# Changing a nanobody against a Saccharothrix HEAT repeat protein

The target was a HEAT repeat protein from Saccharothrix, or possibly one domain of it, and the binder was a 120-residue nanobody.

Target sequence: MLADIRTGDPQVANQALLELTYDDPDGDWVEPILLEHLAPKYDVRLRLLATTCLGHLARIHGKITRGTVVPTLRTLLSDPVVGGTAQDALDDIDQFAPAEPRARP

Starting nanobody: QVQLQESGGGLVQPGGSLRLSCAASGSISSDNRMGWYRQTPGNQRELVATIDDDGRTAYADSLKGRFTISRENAENTVYLQMNSLKPEDTAIYYCKYRGYIGLFFYESYWGQGTQVTVSS

Computed backbone of the complex, before any changes:
Amino acid sequence: MLADIRTGDPQVANQALLELTYDDPDGDWVEPILLEHLAPKYDVRLRLLATTCLGHLARIHGKITRGTVVPTLRTLLSDPVVGGTAQDALDDIDQFAPAEPRARP
Amino acid sequence: QVQLQESGGGLVQPGGSLRLSCAASGSISSDNRMGWYRQTPGNQRELVATIDDDGRTAYADSLKGRFTISRENAENTVYLQMNSLKPEDTAIYYCKYRGYIGLFFYESYWGQGTQVTVSS
Repeated sequence: MLADIRTGDPQVANQALLELTYDDPDGDWVEPILLEHLAPKYDVRLRLLATTCLGHLARIHGKITRGTVVPTLRTLLSDPVVGGTAQDALDDIDQFAPAEPRARP
Repeated sequence: QVQLQESGGGLVQPGGSLRLSCAASGSISSDNRMGWYRQTPGNQRELVATIDDDGRTAYADSLKGRFTISRENAENTVYLQMNSLKPEDTAIYYCKYRGYIGLFFYESYWGQGTQVTVSS
């Protein structure tokens, strides 16, 4: 699965990244892999998918390493290709993995 | 396909209140979130509040005490109660729907926007 991400074939890498994102039971292992694949050197489809998957991690697990993930996504907001997707991921993170646990009356 | 119908905007004096409504129709996913975003001229659209199908909410930090999002799932309608309105709240307010479909898919739709103007 990691080898499939590293092949350079975008379709194979995208499928492997999706499978890793949903197979990781707590998200801690796949999170740095997703963060790596935001870099401009990667194919745009892989970058978009990695960005989307960071939002999925927050939704699936209810947690994410906000101290690294949020600032990284914010650097992408001005990117003409991935910026909209980065905003969507930030909104998912705010909804599903907020900085403070949900509500005490 | 999901269609969003916003209502409730208008002109109000500082300190006043408004309640926005957004009704979603069409193929509504059971796993979704809806929310409100706002945009002022020359600025990016910003989050105001979101609520998921379970009723969990998120707010922009500066707005939490003044704005309350709520939801009626039977009618797929979300409301934004805006109290203690300030001139800085003047913006176009957009409803957004995001439906999650299985593990790998989602779709998003925006409303047309409703103008809120807070002016003396």

Numbering runs sequentially along each chain rather than following an antibody scheme. All structures and binding outcomes here were computed, not measured at the bench.

The starting design lay against the target's helices. In CDR1, Asp31 and Arg33 formed salt bridges with target Arg59 and Asp92, respectively. In CDR2, Thr50, Asp52 and Arg56 gathered around target Gln95, while framework Tyr37 hydrogen-bonded to target Asp91. CDR3 set Lys96 and Arg98 against target Asp88, and spread Tyr100, Leu103, Phe104 and Tyr106 over a surface including target Leu18, Tyr22, Thr52, Arg59 and Phe96.

Each mutant was made from, and compared with, the best design so far, called the parent.

## 1. R33N/T57F/L103W

This mutant was predicted to boost binding greatly and became the parent. Binder Asn33 hydrogen-bonded to target Gln95, where Arg33 had paired with Asp92. In CDR2, Thr57 had only grazed the target, but Phe57 lay against its Arg102, Arg104 and Pro105, with a backbone hydrogen bond to Arg102. Binder Leu103 had contacted target Tyr22; the larger Trp103 covered Thr21, Tyr22, His56, Leu57 and Ile60 and made a backbone hydrogen bond to Arg59.

The pose shifted, drawing binder Asp52 and Arg56 onto target Phe96 and breaking the links to target Asp88 and Asp91 from Lys96 and Tyr37. Broad aromatic rings plausibly buried more surface, but this mutant alone could not divide the credit among its changes.

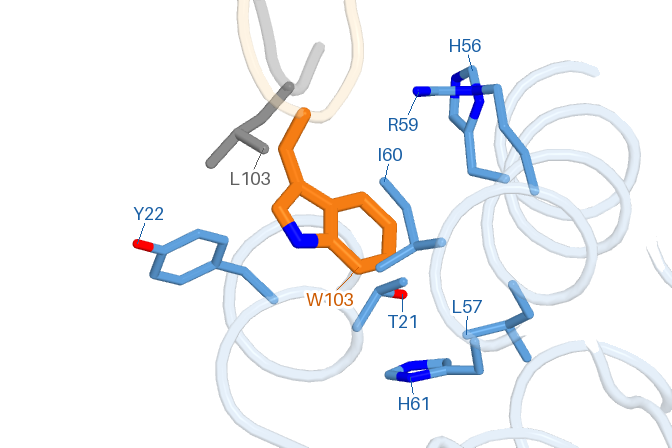
L103W with target Thr21, Tyr22, His56, Arg59 and Ile60, showing the old side chain in gray, the new one in orange and target residues in blue. Only one of the repeated predictions is pictured each time, with dashes for its possible hydrogen bonds; the text goes by what most predictions agree on, which may be fewer bonds.

## 2. T50I

Predicted affinity was essentially unchanged, and the parent stayed. Thr50 in CDR2 had hydrogen-bonded to target Gln95, whereas isoleucine, lacking a hydroxyl, simply rested against it. Packing may have made up for the lost bond.

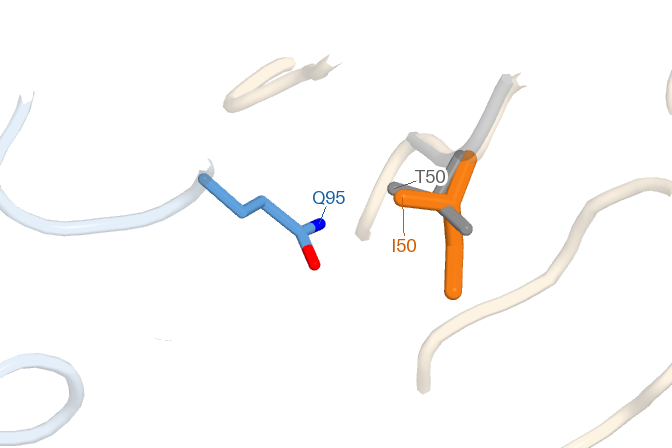
T50I beside target Gln95.

## 3. Y100E/F104L/Y106S

The mutant scored far below the parent and was dropped. Within CDR3, Tyr100 had leaned on target Arg59, Phe104 on target Leu18, Thr21, Tyr22, Cys53 and His56, and Tyr106 on His56. No reliable binding pose emerged after the changes. Stripping these rings probably cost much of the loop's contact surface, though no single change could be blamed.

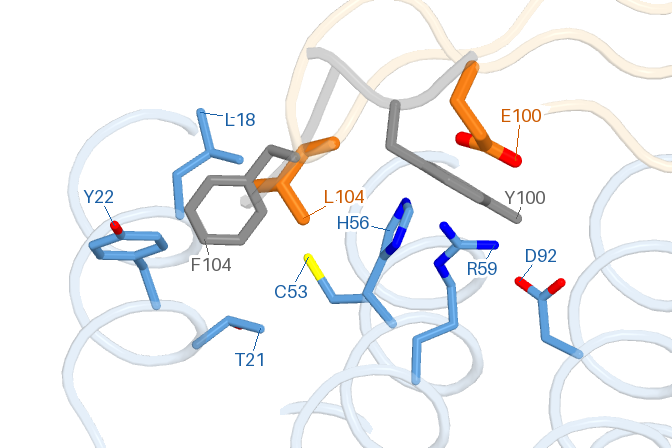
F104L and Y100E with target Leu18, Tyr22, His56 and Arg59.

## 4. F57T

Restoring threonine was predicted to diminish binding sharply, so Phe57 was kept. The parent's ring had lain along target Arg102, Arg104 and Pro105, and without it the nanobody could not be placed with confidence. This isolated one change from the first mutant and showed that the parent depended on it. A flat ring can pack against arginine side chains, which a short threonine probably could not reach.

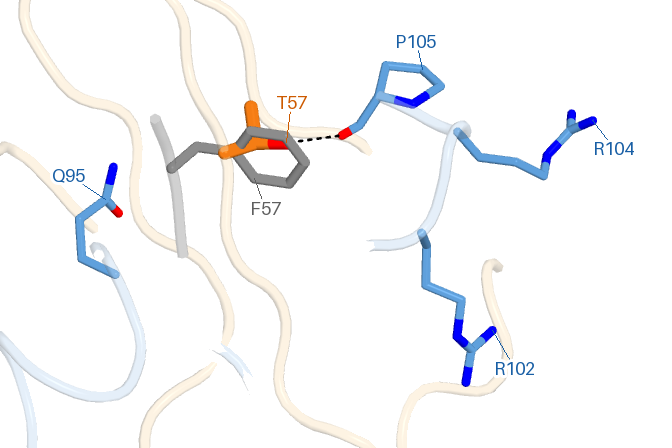
F57T near target Arg102, Arg104 and Pro105.

## 5. I51M

This mutant ranked about level with the parent and was not adopted. Ile51 in CDR2 had scarcely reached target Gln95 and Pro105. The longer, flexible methionine settled against Pro105, but contact with the target's last residue apparently added little.

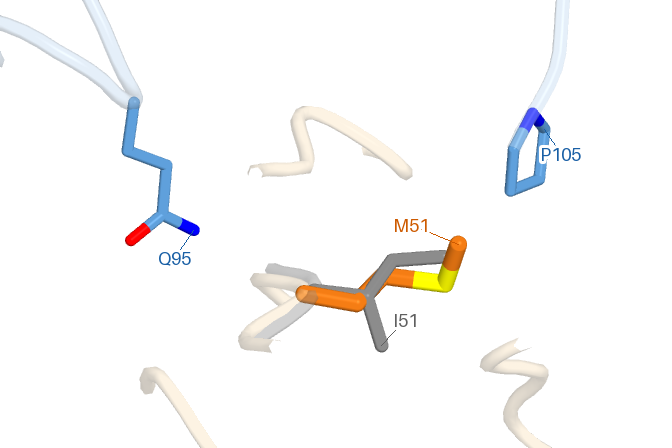
I51M with target Gln95 and Pro105.

## 6. Y100H

Predicted affinity held steady, leaving the parent in place. Like the tyrosine, binder His100 lay against target Arg59, and it added a hydrogen bond there. Binder Arg98 also gained a salt bridge with target Asp92. The smaller ring seemed an adequate substitute, but the extra polar contacts brought no evident benefit.

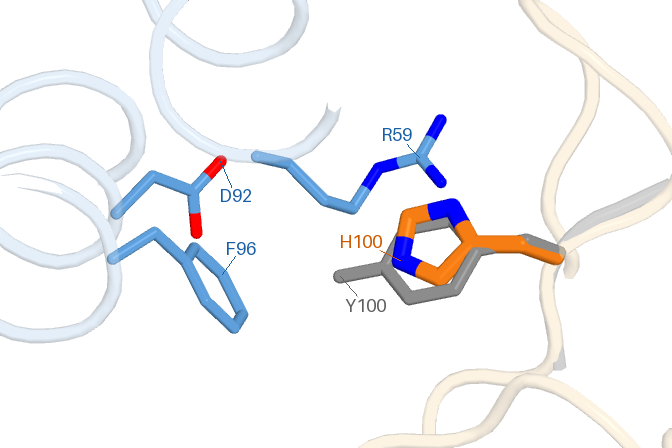
Y100H with target Arg59, Asp92 and Phe96.

## 7. R56L

The mutant was far inferior by the score and was discarded. Arg56 in CDR2 had hydrogen-bonded to the backbone of target Arg59, packed against Phe96 and made a backbone hydrogen bond to Gln95. With leucine, no convincing complex was modelled. Leucine can offer hydrophobic contact, so the loss probably reflected arginine's longer reach and hydrogen-bonding tip.

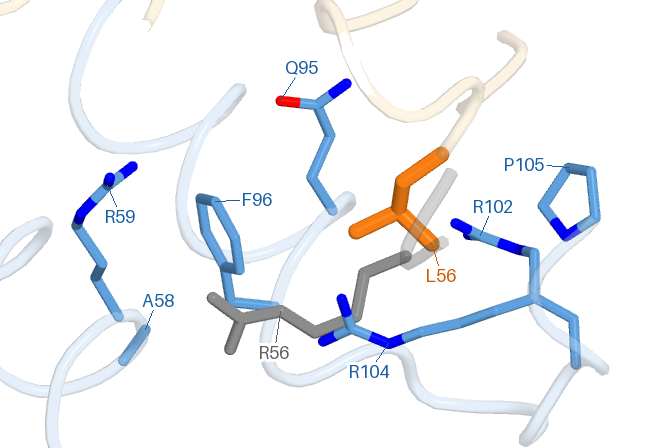
R56L among target Arg59, Gln95 and Phe96.

## 8. Y100R

Predicted affinity fell steeply, and Tyr100 was retained. Where the tyrosine had rested on target Arg59, the change put another positive charge. Binder Trp103 lost its packing against target His56 and its backbone hydrogen bond to Arg59. Repulsion may have displaced CDR3, and a new salt bridge from binder Arg98 to target Asp92 did not compensate.

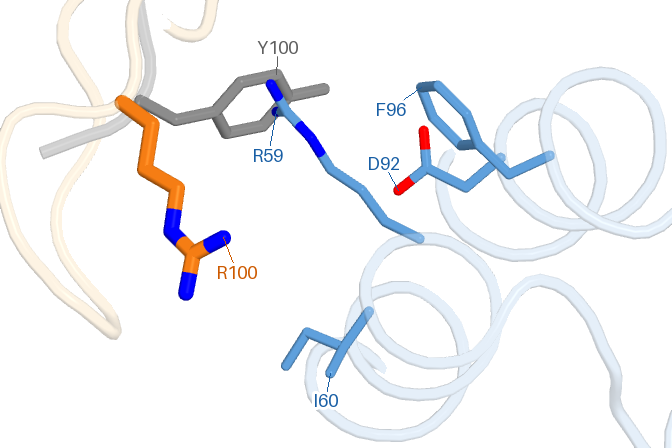
Y100R with target Arg59, Ile60, Asp92 and Phe96.

## 9. T50L/D52N/Y106H

This mutant ranked worse than the parent and was set aside. Binder Leu50 traded the hydrogen bond to target Gln95 for packing, and Asn52 stayed against target Phe96 as the aspartate had. Binder His106 only brushed target Thr52 and His56, where Tyr106 had packed against His56.

Elsewhere, binder Tyr37 regained its hydrogen bond to target Asp91, and Arg98 paired with target Asp88 and Asp92. Since isoleucine had been tolerated at position 50, the weaker contact at 106 was a reasonable suspect, but it was not tested alone.

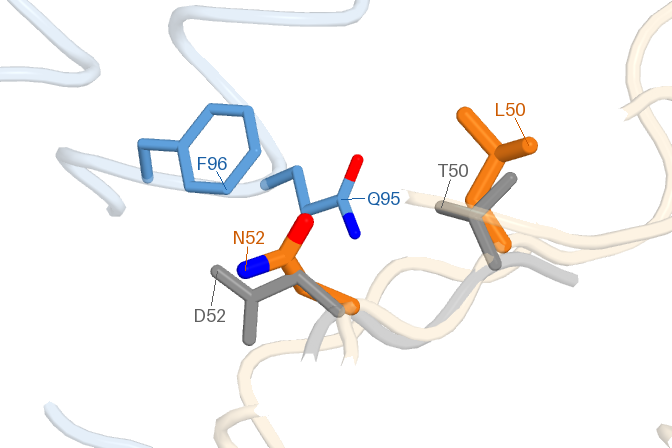
D52N and T50L beside target Gln95 and Phe96.

## 10. R56K/F57P/W103G

These changes were predicted to diminish binding severely and were rejected. No trustworthy pose remained. Lysine kept the charge of binder Arg56 but not the forked tip suited to bonding with the target backbone. Proline removed the ring lying on target Arg102 and Arg104 and constrained CDR2. Glycine left nothing to cover the Trp103 site around target Tyr22, His56 and Ile60. Any of these losses might have sufficed.

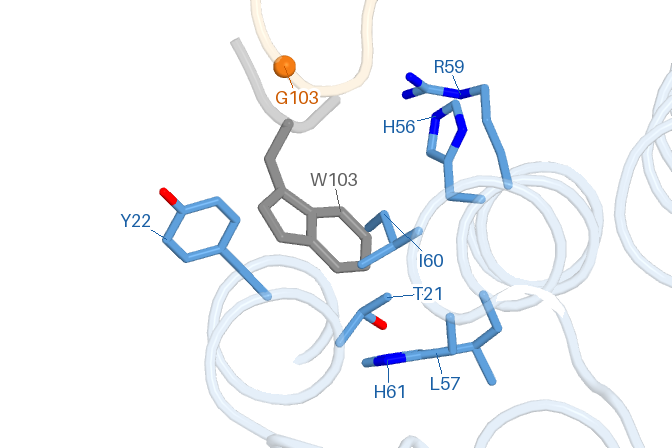
W103G with target Thr21, Tyr22, His56, Leu57 and Ile60.

## 11. Y100N

The mutant scored below the parent, which was kept. Unlike the tyrosine on target Arg59, binder Asn100 found no lasting contact, and Trp103 came away from target Thr21, Tyr22 and His56. The salt bridge between binder Arg98 and target Asp92 appeared again. A small polar side chain may have packed too poorly to hold the loop in place.

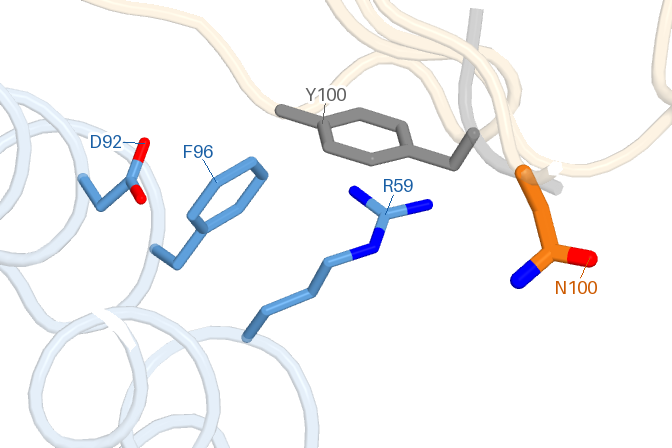
Y100N near target Arg59, Asp92 and Phe96.

## 12. R98H

Predicted affinity fell a long way, so Arg98 stayed. This CDR3 residue had no persistent target contact in the parent, yet the mutant gave no dependable pose. The parent's contacts did not explain the result. Arginine may have supported the loop's shape or complemented nearby target Asp88 and Asp92, as a shorter, mostly neutral histidine could not.

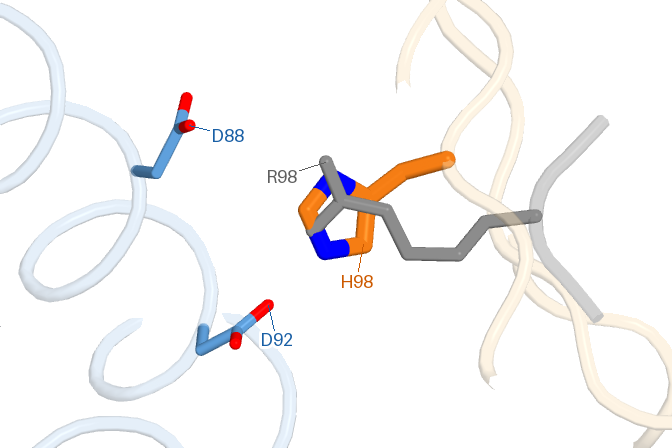
R98H with target Asp88 and Asp92.

## 13. Y59E

This mutant was superior by the score and became the parent. Tyr59 in CDR2 had packed against target Pro105 and hydrogen-bonded to its backbone. Glutamate instead formed a salt bridge with target Arg104, while binder Phe104 lost contact with target Thr21. Matching the charge of the target's arginine-bearing tail was apparently worth more than holding its terminal proline.

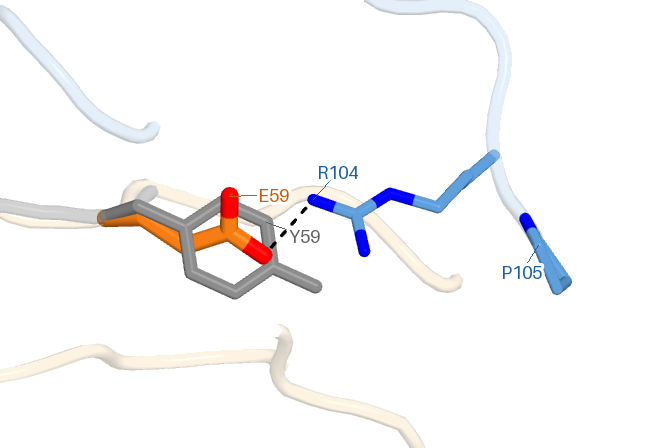
Y59E beside target Arg104 and Pro105.

## 14. T50S/F57I/E59D

The mutant ranked far worse than its Glu59 parent and was not carried forward. It had no well-defined pose. Binder Ser50 kept a hydroxyl that might have served target Gln95, and Asp59 kept the negative charge with less reach toward target Arg104. Ile57 lacked the ring that had covered target Arg102 and Arg104. The result echoed F57T, though the other changes may have contributed.

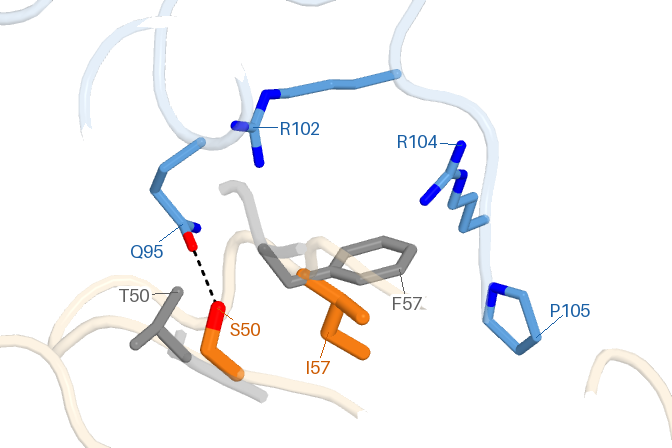
F57I and T50S with target Gln95, Arg102 and Arg104.

## 15. S108N

Predicted binding stayed about the same, and so did the parent. Neither serine nor asparagine at this position near the end of CDR3 made a stable target contact, consistent with a mild polar swap outside the interface.

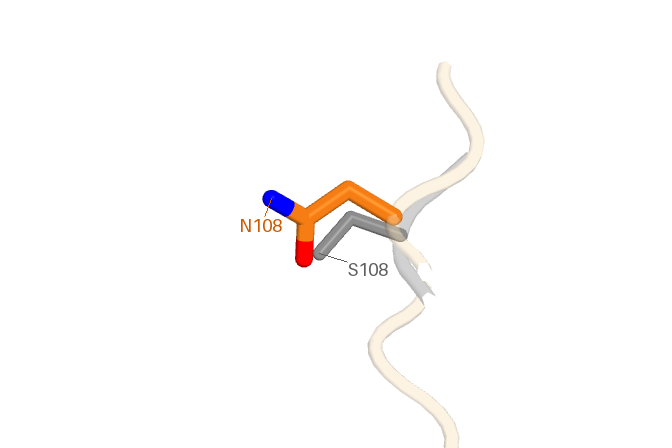
S108N, with no target residue close enough to be drawn.

## 16. I51Y

This change was predicted to diminish binding drastically and was abandoned. Binder Ile51 had only skimmed target Gln95 and Pro105, yet with tyrosine no credible pose was found. Those slight contacts did not account for the loss. Because flexible methionine had been tolerated, the bulky, rigid ring may have distorted CDR2.

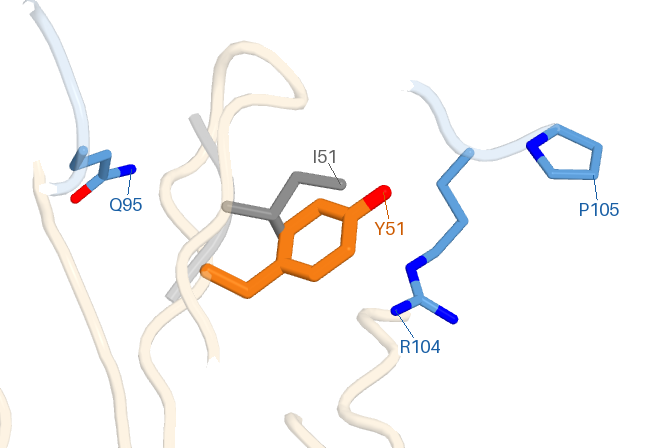
I51Y near target Gln95, Arg104 and Pro105.

## 17. Y100V

Predicted affinity rose, and the change was kept. Binder Val100 maintained the tyrosine's packing against target Arg59. Binder Tyr106 gained a hydrogen bond to target His56, while Ala58 lost contact with target Asp94. Binder Arg98 paired with target Asp92, despite also approaching the like charge of Arg59.

That salt bridge had appeared in neutral and inferior mutants too, so it was unlikely to be the whole explanation. A compact nonpolar side chain may have let CDR3 settle more closely while still touching target Arg59.

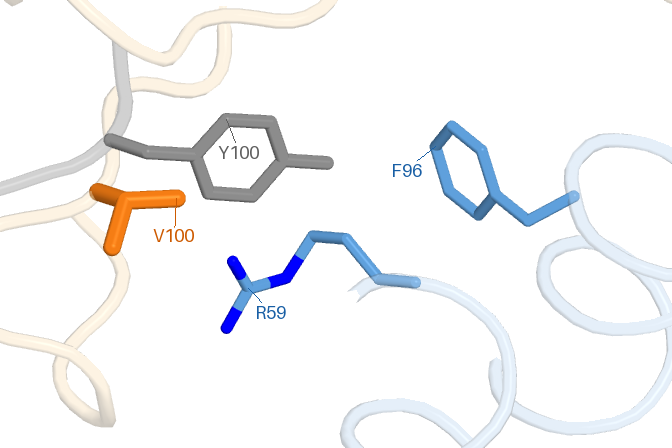
Y100V with target Arg59 and Phe96.

## The resulting design

The best design overall carried R33N/T57F/Y59E/Y100V/L103W. It ranked far better than the start, and its interface was predicted with confidence.

Final nanobody: QVQLQESGGGLVQPGGSLRLSCAASGSISSDNNMGWYRQTPGNQRELVATIDDDGRFAEADSLKGRFTISRENAENTVYLQMNSLKPEDTAIYYCKYRGVIGWFFYESYWGQGTQVTVSS

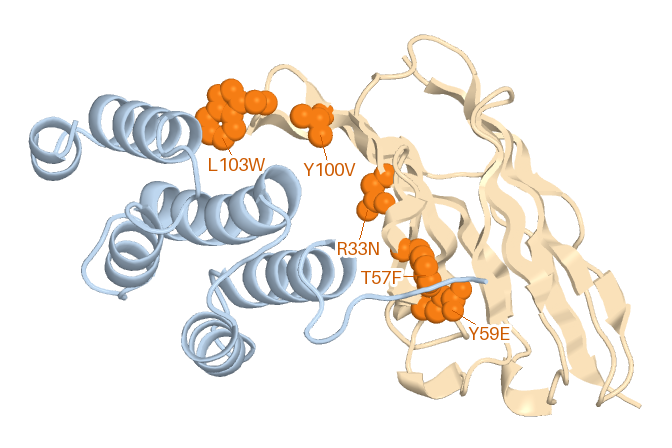
The whole final complex, with the target in pale blue, the binder in pale orange and side chains that differ from the start as orange spheres.

## What the predictions favor

On the target's tail, the predictions favored an aromatic ring at binder position 57 against Arg102 and Arg104, with glutamate at 59 to pair with Arg104. They also favored arginine at binder position 56, linking the target's Arg59 backbone to its Phe96. Binder Asn33 and Thr50 hydrogen-bonded to target Gln95, although isoleucine served about equally at 50.

On the helices, binder Trp103, Phe104 and Tyr106 together covered target Leu18, Thr21, Tyr22, His56 and Ile60. Large aromatics appeared to suit this surface, though they were changed only in combinations. Beside target Arg59, which paired with binder Asp31, position 100 did best with an uncharged side chain able to pack, particularly valine. Arginine was preferred to histidine at binder position 98, near target Asp92.

The predictions argued against losing the ring at binder position 57, putting leucine at 56, placing arginine or asparagine at 100, and crowding 51 with tyrosine. Extra hydrogen bonds or salt bridges were no guarantee of better predicted binding, especially when the aromatic packing loosened.